The target is a cupin type-2 domain-containing protein: MTTLENSVIFDKGELITNDYFIGNAYLKMLVPEDTVYNCPIGNVTFEPGARNNWHIHDGGQILLVTGGTGYYQEEGQPAKLLKEGDVVTIPKDVKHWHGATKDSWFVHLAISTNVELGGTTWLEPVSDEHYDKL

The starting antibody Fv, numbered sequentially along each chain, is: VH: EVQLVQSGAEVKKPGASVKVSCKASGYTVAKYFTHWVRQAPGQGLEWIGYIYIKYGSITYRRKFQGRVTMTADTSTSTVYMELSSLRSEDTAVYYCARQERGASWFDYWGQGTLVTVSS VL: DVQVTQSPSSLSASVGDRVTITCRSSQSLKDIMGKDTLSWYLHKPGKAPQLLIYEGSKRFSGVPDRFSGSGSGTDFTLTISSLQPEDFATYYCQQMIETPPTFGQGTKVEIK

Predicted starting complex, target first:
């Protein structure tokens, strides 16, 4: 019997070990790449304070928030507080990041769109200085 | 034609700084990543960091954090790397290299700039 | 950091020989789109490094047919089918699955 996690709907998956994330985040691919649907879907779970680097999606992305509290921020814009039930449509070619608040786990589905245009271009970390002012 | 031309060799004393230039031609420098990579005598290639002007993105390898600064002047199509608090182990040939957005490779490199740090 | 290791560190060969160089990664170099984030470079002292192969097996523009890349995931091979005088150089593989990009230690191909 697996232990239930912060997301009771989808499996938390495995720890993300690359350096494009600050803090601990987990990924379970629900719909893999290389299918006829051309729409990879991952379940992403962030521990409190965890977030990804600034990045861009060549084909855009959709986030469906399924639990906790987090931030979404585009370069040059105020951070948007996200909660369960929120939907974010991330335009292609826009520098952005997302992750948990300091005090909450944050869980969302990530839907990769227009994958024929390319994937993710990872940029610099979201600094503690930037994050702590939110 | 794409070309990256670097500034000439430098001889520096420990504790000094060096600023190496990389002049780009044949493309808009702001729309590409410019990476810096060095090779110490008898050693392999070591990545230092990048600058990507269009998205205001700069990243340094952790060991150089606090000693390296990358800047650019788009009016002259030139990227700079400045390394401070030089030590003898910073003696190396320093290269700039271009990466196209979405690529996982460096397609064009500069000819290299020898920086010698000696007492 | 992701590490890539080349073999051999050096080799001696004659013009016309077939040469193979291997590159092994500590983890898979496939990105989320299934592409291998492994490239091969040629480097001669005093000169700019030159891209030969990208995405594991794709030849860069202007690179002669005698250069080919093969392999996937963690194990990659650069092959020079018939060595030419201008091919005596040091060869590097490079991963770019994540930051920092890292290079193999190099393989020096020398005249026998």
């Amino acid at each position: 019997m697996t232990t239930l996690e912060n997301s009771v709907i989808f499996d938390k998956g495995e720890l993300i070990t690359n350096d494009y994330f600050i803090g601990n985040a987990y990924l379970k691919m629900l719909v893999p790449e290389d299918t006829v649907y051309n729409c990879p879907i991952g379940n992403v779970t962030f521990e409190p304070g965890a977030r990804n680097n600034w990045h861009i999606h060549d084909g855009g992305q959709i986030l469906l928030v399924t639990g906790g509290t987090g931030y979404y921020q585009e370069e040059g814009q105020p951070a948007k507080l996200l909660k369960e039930g929120d939907v974010v449509t991330i335009p292609k070619d826009v520098k952005h990041w997302h992750g948990a608040t300091k005090d909450s786990w944050f869980v969302h589905l990530a839907i990769s769109t227009n994958v024929e245009l390319g994937g993710t271009t990872w940029l610099e970390p979201v600094s503690d200085e930037h994050y702590d002012k939110l | 034609e794409v070309q990256l031309v670097q500034s000439g060799a430098e001889v520096k004393k420990p504790g000094a700084s060096v600023k190496v230039s990389c002049k780009a031609s044949g493309y808009t420098v702001a729309k590409y990543f410019t990476h810096w990579v060095r090779q110490a005598p008898g050693q392999g290639l070591e990545w230092i960091g990048y600058i990507y002007i269009k998205y205001g993105s700069i990243t340094y390898r952790r060991k150089f954090q606090g000693r390296v600064t990358m800047t650019a002047d788009t009016s002259t199509s030139t990227v700079y790397m400045e390394l401070s608090s030089l030590r003898s182990e910073d003696t190396a040939v320093y290269y700039c290299a271009r990466q196209e957005r979405g690529a996982s490779w460096f397609d064009y490199w500069g000819q290299g700039t020898l920086v010698t740090v000696s007492s | 950091d992701v590490q890539v290791t080349q073999s051999p560190s050096s080799l001696s060969a004659s013009v016309g020989d077939r040469v193979t160089i291997t590159c092994r990664s500590s983890q898979s170099l496939k990105d989320i789109m299934g592409k291998d984030t492994l490239s091969w470079y040629l480097h001669k002292p005093g000169k700019a490094p030159q891209l030969l192969i990208y995405e594991g097996s794709k030849r860069f523009s202007g690179v002669p047919d005698r250069f080919s890349g093969s392999g996937s995931g963690t194990d990659f091979t650069l092959t020079i089918s018939s060595l030419q005088p201008e091919d005596f150089a040091t060869y590097y593989c490079q991963q770019m699955i994540e930051t920092p990009p890292t290079f193999g230690q190099g393989t020096k191909v020398e005249i026998k």

All structures and binding outcomes here are computed predictions, not measurements.

What does VL I97Y, in CDR-L3, do to the starting design? The variant is predicted to bind more tightly and becomes the running best. Isoleucine only grazes target Y20, whereas tyrosine lies against target T17 and N18 and hydrogen bonds to T17 and the N18 backbone. A longer side chain with a polar tip seems better suited to this polar loop.

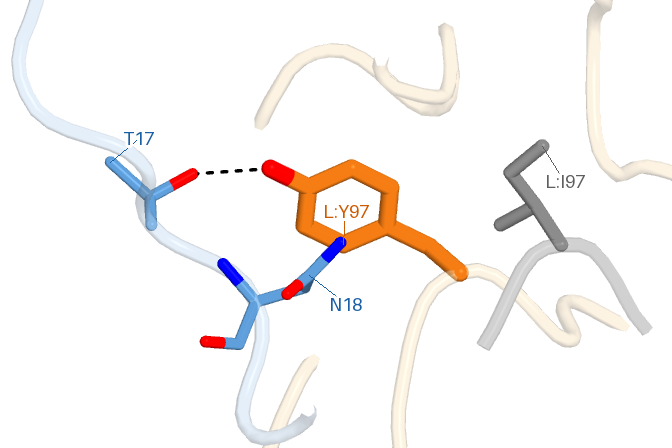
VL I97Y beside target T17 and N18, with the old side chain in gray, the new one in orange and target residues in blue. Dashes in these pictures mark polar contacts in a single prediction; the description keeps to bonds found in a majority of the models.

How does VH Y55N, in CDR-H2, fare? It comes out far behind in the prediction, so tyrosine stays. The tyrosine rests against target I56, D93, K95 and L123, a surface that a small amide probably cannot cover. The model cannot place this variant reliably, so the asparagine's contacts are unknown.

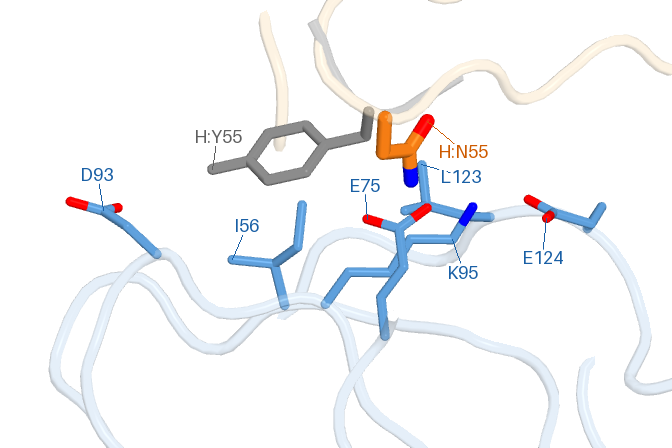
VH Y55N laid onto the earlier design's pose, near target I56, D93, K95 and L123.

What follows from VL Q27S+T99H, in CDR-L1 and CDR-L3? The pair is much less likely to bind, by the model, and is dropped. The shorter serine loses glutamine's hydrogen bond to target T17. Histidine meets target Y20, but the backbone bond from VL 99 to target D19 disappears, as does the bond from VH S57 to the target E124 backbone. Either mutation could be responsible.

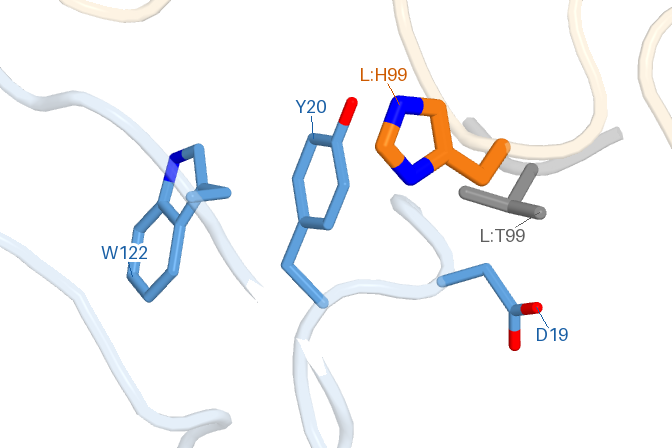
VL T99H with target D19, Y20 and W122.

What if VH S57M+VL T99R lengthens side chains in CDR-H2 and CDR-L3? Predicted binding is far weaker, and the running best stands. Before the change, the serine touches target L123 and hydrogen bonds to E124, while the threonine's backbone bonds to target D19. Long side chains may crowd these close approaches, but the variant has no trustworthy pose to show this.

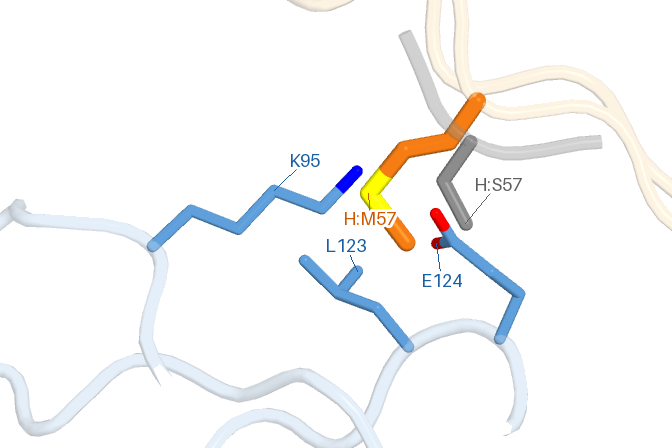
VH S57M laid onto the earlier design's pose, beside target K95, L123 and E124.

Where does VH Y55F+G102S, in CDR-H2 and CDR-H3, land? It comes out ahead in the prediction, and both mutations carry forward. Phenylalanine gives up tyrosine's hydrogen bond to the target D93 backbone but covers the same residues, suggesting that the ring matters more than the hydroxyl. Serine keeps glycine's backbone bond to target T121, adds bonds to D58 and the G119 backbone, and nestles against G119 and T120. VH K54 also gains a salt bridge to target D93. The added polar contacts are a plausible cause, though neither mutation is tested alone.

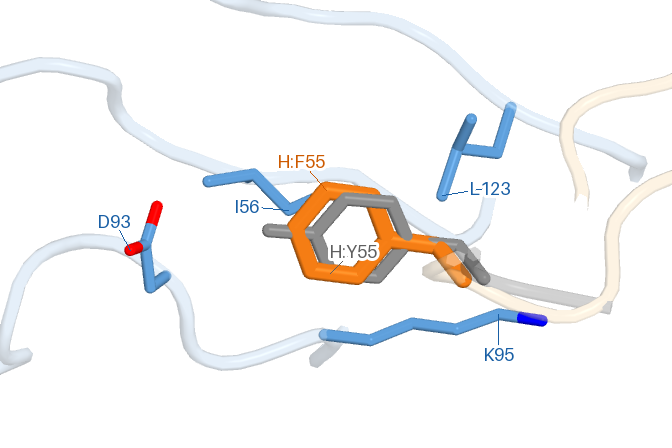
VH Y55F among target I56, D93, K95 and L123.

How do two histidines, VL M33H+Y97H in CDR-L1 and CDR-L3, compare? The variant is predicted to bind much more weakly and is set aside. VL H33 hydrogen bonds to target E33 but loses methionine's contact with P40. VL H97 still touches target T17 and N18, without tyrosine's hydrogen bonds. VH S102 also lets go of target G119 and T120, and a new salt bridge from VL K35 to target D34 apparently cannot compensate.

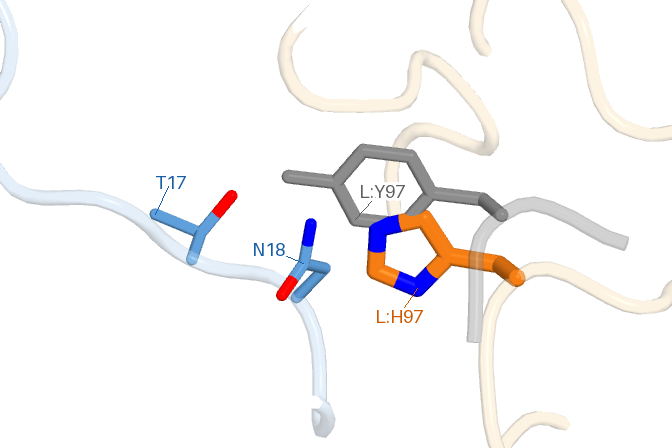
VL Y97H next to target T17 and N18.

Does VL M33L alone make a difference? It comes out about level in the prediction, so the running best keeps methionine. Leucine stays against target E33 and no longer reaches P40, which suggests that the P40 contact contributes little.

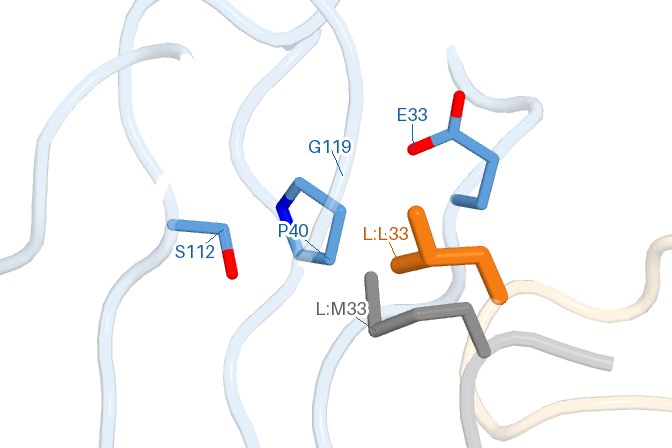
VL M33L with target E33, P40, S112 and G119.

What happens with VH S102K+VL Y97I, one mutation in each CDR3? By the model, this variant is far less likely to bind, and neither mutation is kept. Lysine leans on target D58 and bonds to the L117 backbone, but serine's hydrogen bonds are gone, as is the salt bridge from VH K54 to target D93. Isoleucine trades tyrosine's hold on target T17 and N18 for a faint touch on Y20. Losses on both chains probably contribute.

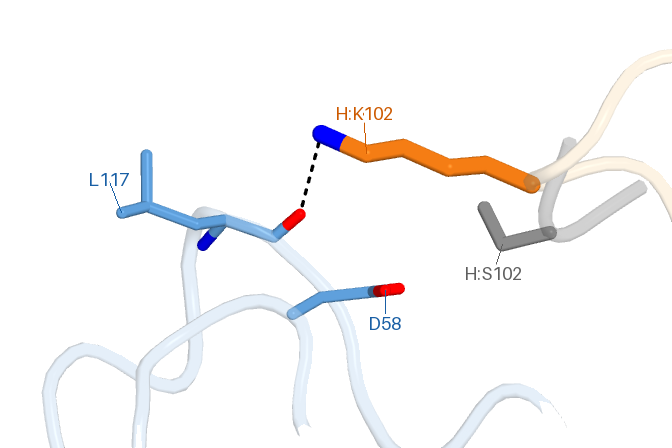
VH S102K near target D58 and L117, with the old binder laid onto the new pose.

And VL M33N+Y97L? It falls far behind the running best in the prediction and is discarded. Asparagine keeps contact with target E33 but not P40, while leucine merely brushes target Y20 and has no side-chain group for hydrogen bonding to T17 or N18. VH S102 also loses target G119. The missing tyrosine is a likely cause, although the asparagine may share the blame.

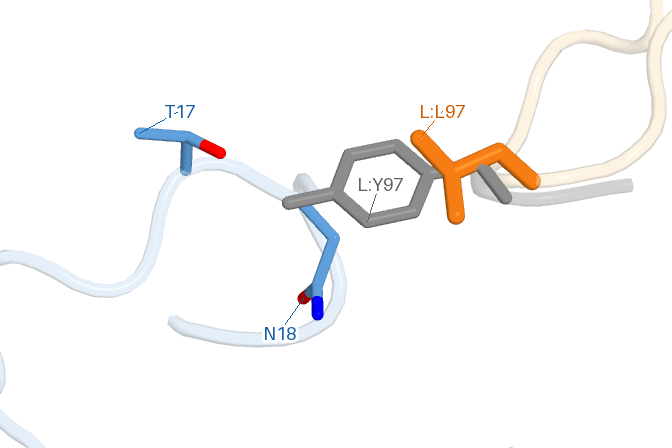
VL Y97L beside target T17 and N18.

What does one added methyl group, VH S57T in CDR-H2, do? The variant is predicted to bind more weakly, so serine remains. Threonine preserves the contact with target L123 and the hydrogen bond to E124, and adds packing against E124. Elsewhere, VL E98 loses its bond to the target D19 backbone. The local contacts do not explain the result.

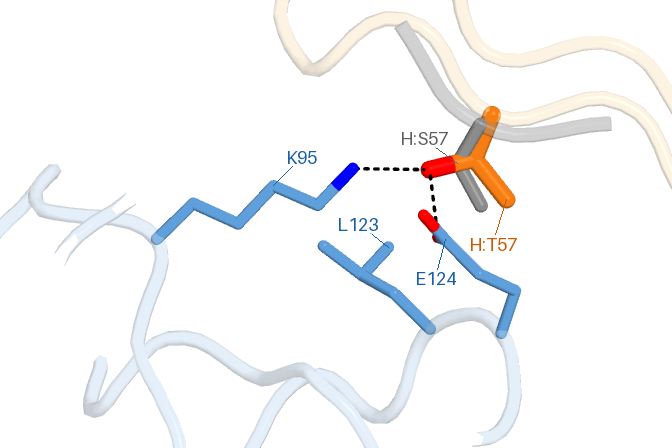
VH S57T with target K95, L123 and E124.

How does VL M33Y+E98N, in CDR-L1 and CDR-L3, turn out? It is about as likely to bind as the running best, by the model, and is not adopted. Tyrosine stays on target E33 and exchanges the P40 contact for a hydrogen bond to T120. Asparagine keeps glutamate's contacts with target N18 and D19 while removing a negative charge beside D19. Easing that repulsion might be expected to help, but this pair shows no net gain.

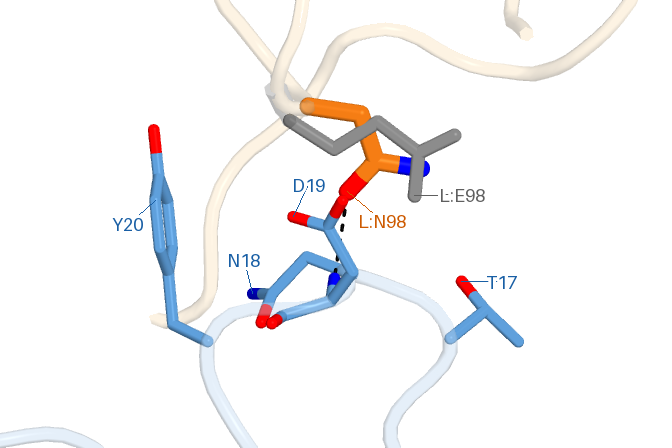
VL E98N along target T17, N18, D19 and Y20.

What about VL I32L+E98S, in the same two loops? Predicted binding is tighter, and this becomes the running best. Where isoleucine touches only target L27, leucine reaches I16 and F21 as well, covering more of a hydrophobic patch. Serine removes the like charge near target D19, keeps the bond to its backbone and adds one to its side chain. Both changes make chemical sense, and their shares cannot be separated.

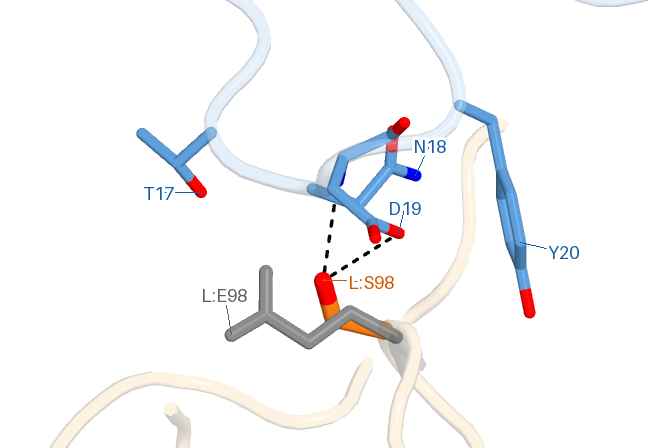
VL E98S beside target T17, N18, D19 and Y20.

What does an aromatic ring do at that CDR-L3 position, in VL S98Y? The variant comes out far behind in the prediction, and serine is retained. Tyrosine bonds to target T17 in place of serine's bonds to D19. Its neighbor VL Y97 loses target T17, though it gains a bond to N18, and VL L32 loses target F21. The bulky ring seems to win its contact at its neighbors' expense.

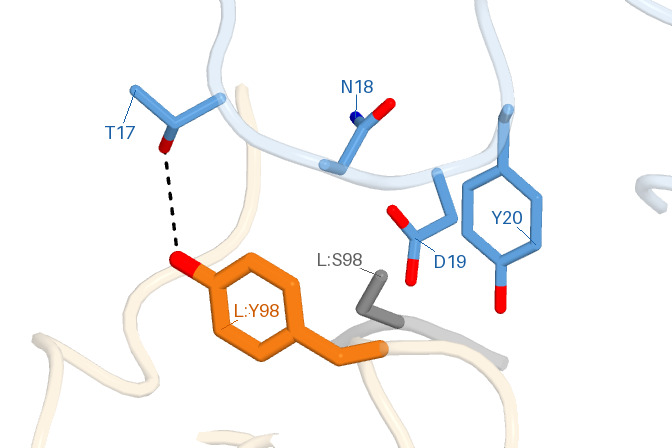
VL S98Y with target T17, N18, D19 and Y20.

How does VL L32M+Y97L compare? It is less likely to bind, by the model, leaving the running best unchanged. Methionine covers target I16, F21 and L27 just as leucine does. VL L97 touches target N18 but lacks tyrosine's hydrogen bonds, and VL S98 loses its bond to the target D19 side chain. The contacts point toward position 97, without isolating it.

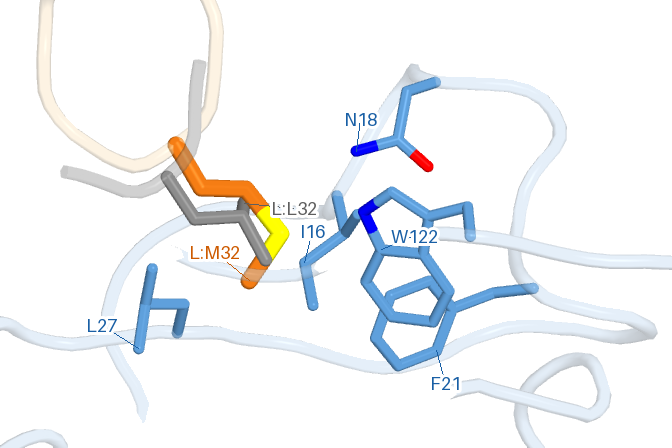
VL L32M among target I16, N18, F21, L27 and W122.

The best design overall carries VH Y55F+G102S and VL I32L+I97Y+E98S, has a confidently modelled interface, and is predicted to bind far more tightly than the start: VH: EVQLVQSGAEVKKPGASVKVSCKASGYTVAKYFTHWVRQAPGQGLEWIGYIYIKFGSITYRRKFQGRVTMTADTSTSTVYMELSSLRSEDTAVYYCARQERSASWFDYWGQGTLVTVSS VL: DVQVTQSPSSLSASVGDRVTITCRSSQSLKDLMGKDTLSWYLHKPGKAPQLLIYEGSKRFSGVPDRFSGSGSGTDFTLTISSLQPEDFATYYCQQMYSTPPTFGQGTKVEIK

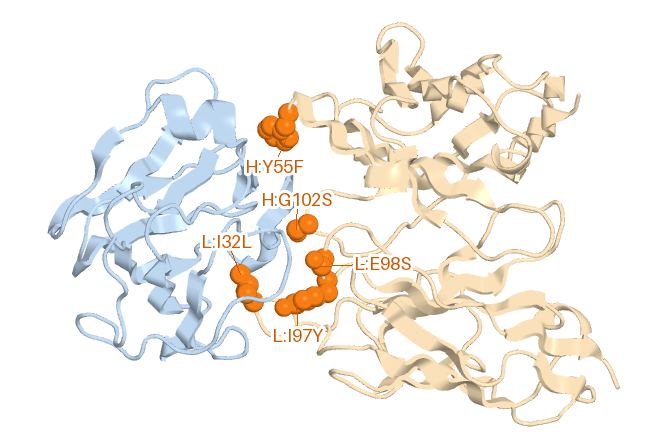
The whole final complex, with the target in pale blue, the binder in pale orange and side chains that differ from the start as orange spheres.

On VH, the predictions favor aromatic rings over the target surface around I56, T121 and L123, supplied by VH F33, Y52 and F55. Of these, only position 55 is varied, and it accepts phenylalanine or tyrosine. VH K54 and R101 provide positive charge for the acidic patch of target D58 and D93. Small hydrogen-bonding serines suit VH 57, beside target E124, and VH 102, beside target D58 and G119.

On VL, the predictions favor hydrogen bonds along target T17 to D19, from tyrosine at VL 97 and serine at VL 98, supported by VL Q27 and the VL T99 backbone. A hydrophobic side chain such as leucine at VL 32 fits target I16, F21 and L27, while VL 33 appears tolerant of leucine or tyrosine. They argue against losing the ring at VH 55, replacing VL Y97, or adding bulk at VH 57 or VL 98. Larger side chains at VH 102 and VL 99 also look unfavorable, though that evidence comes only from paired mutations.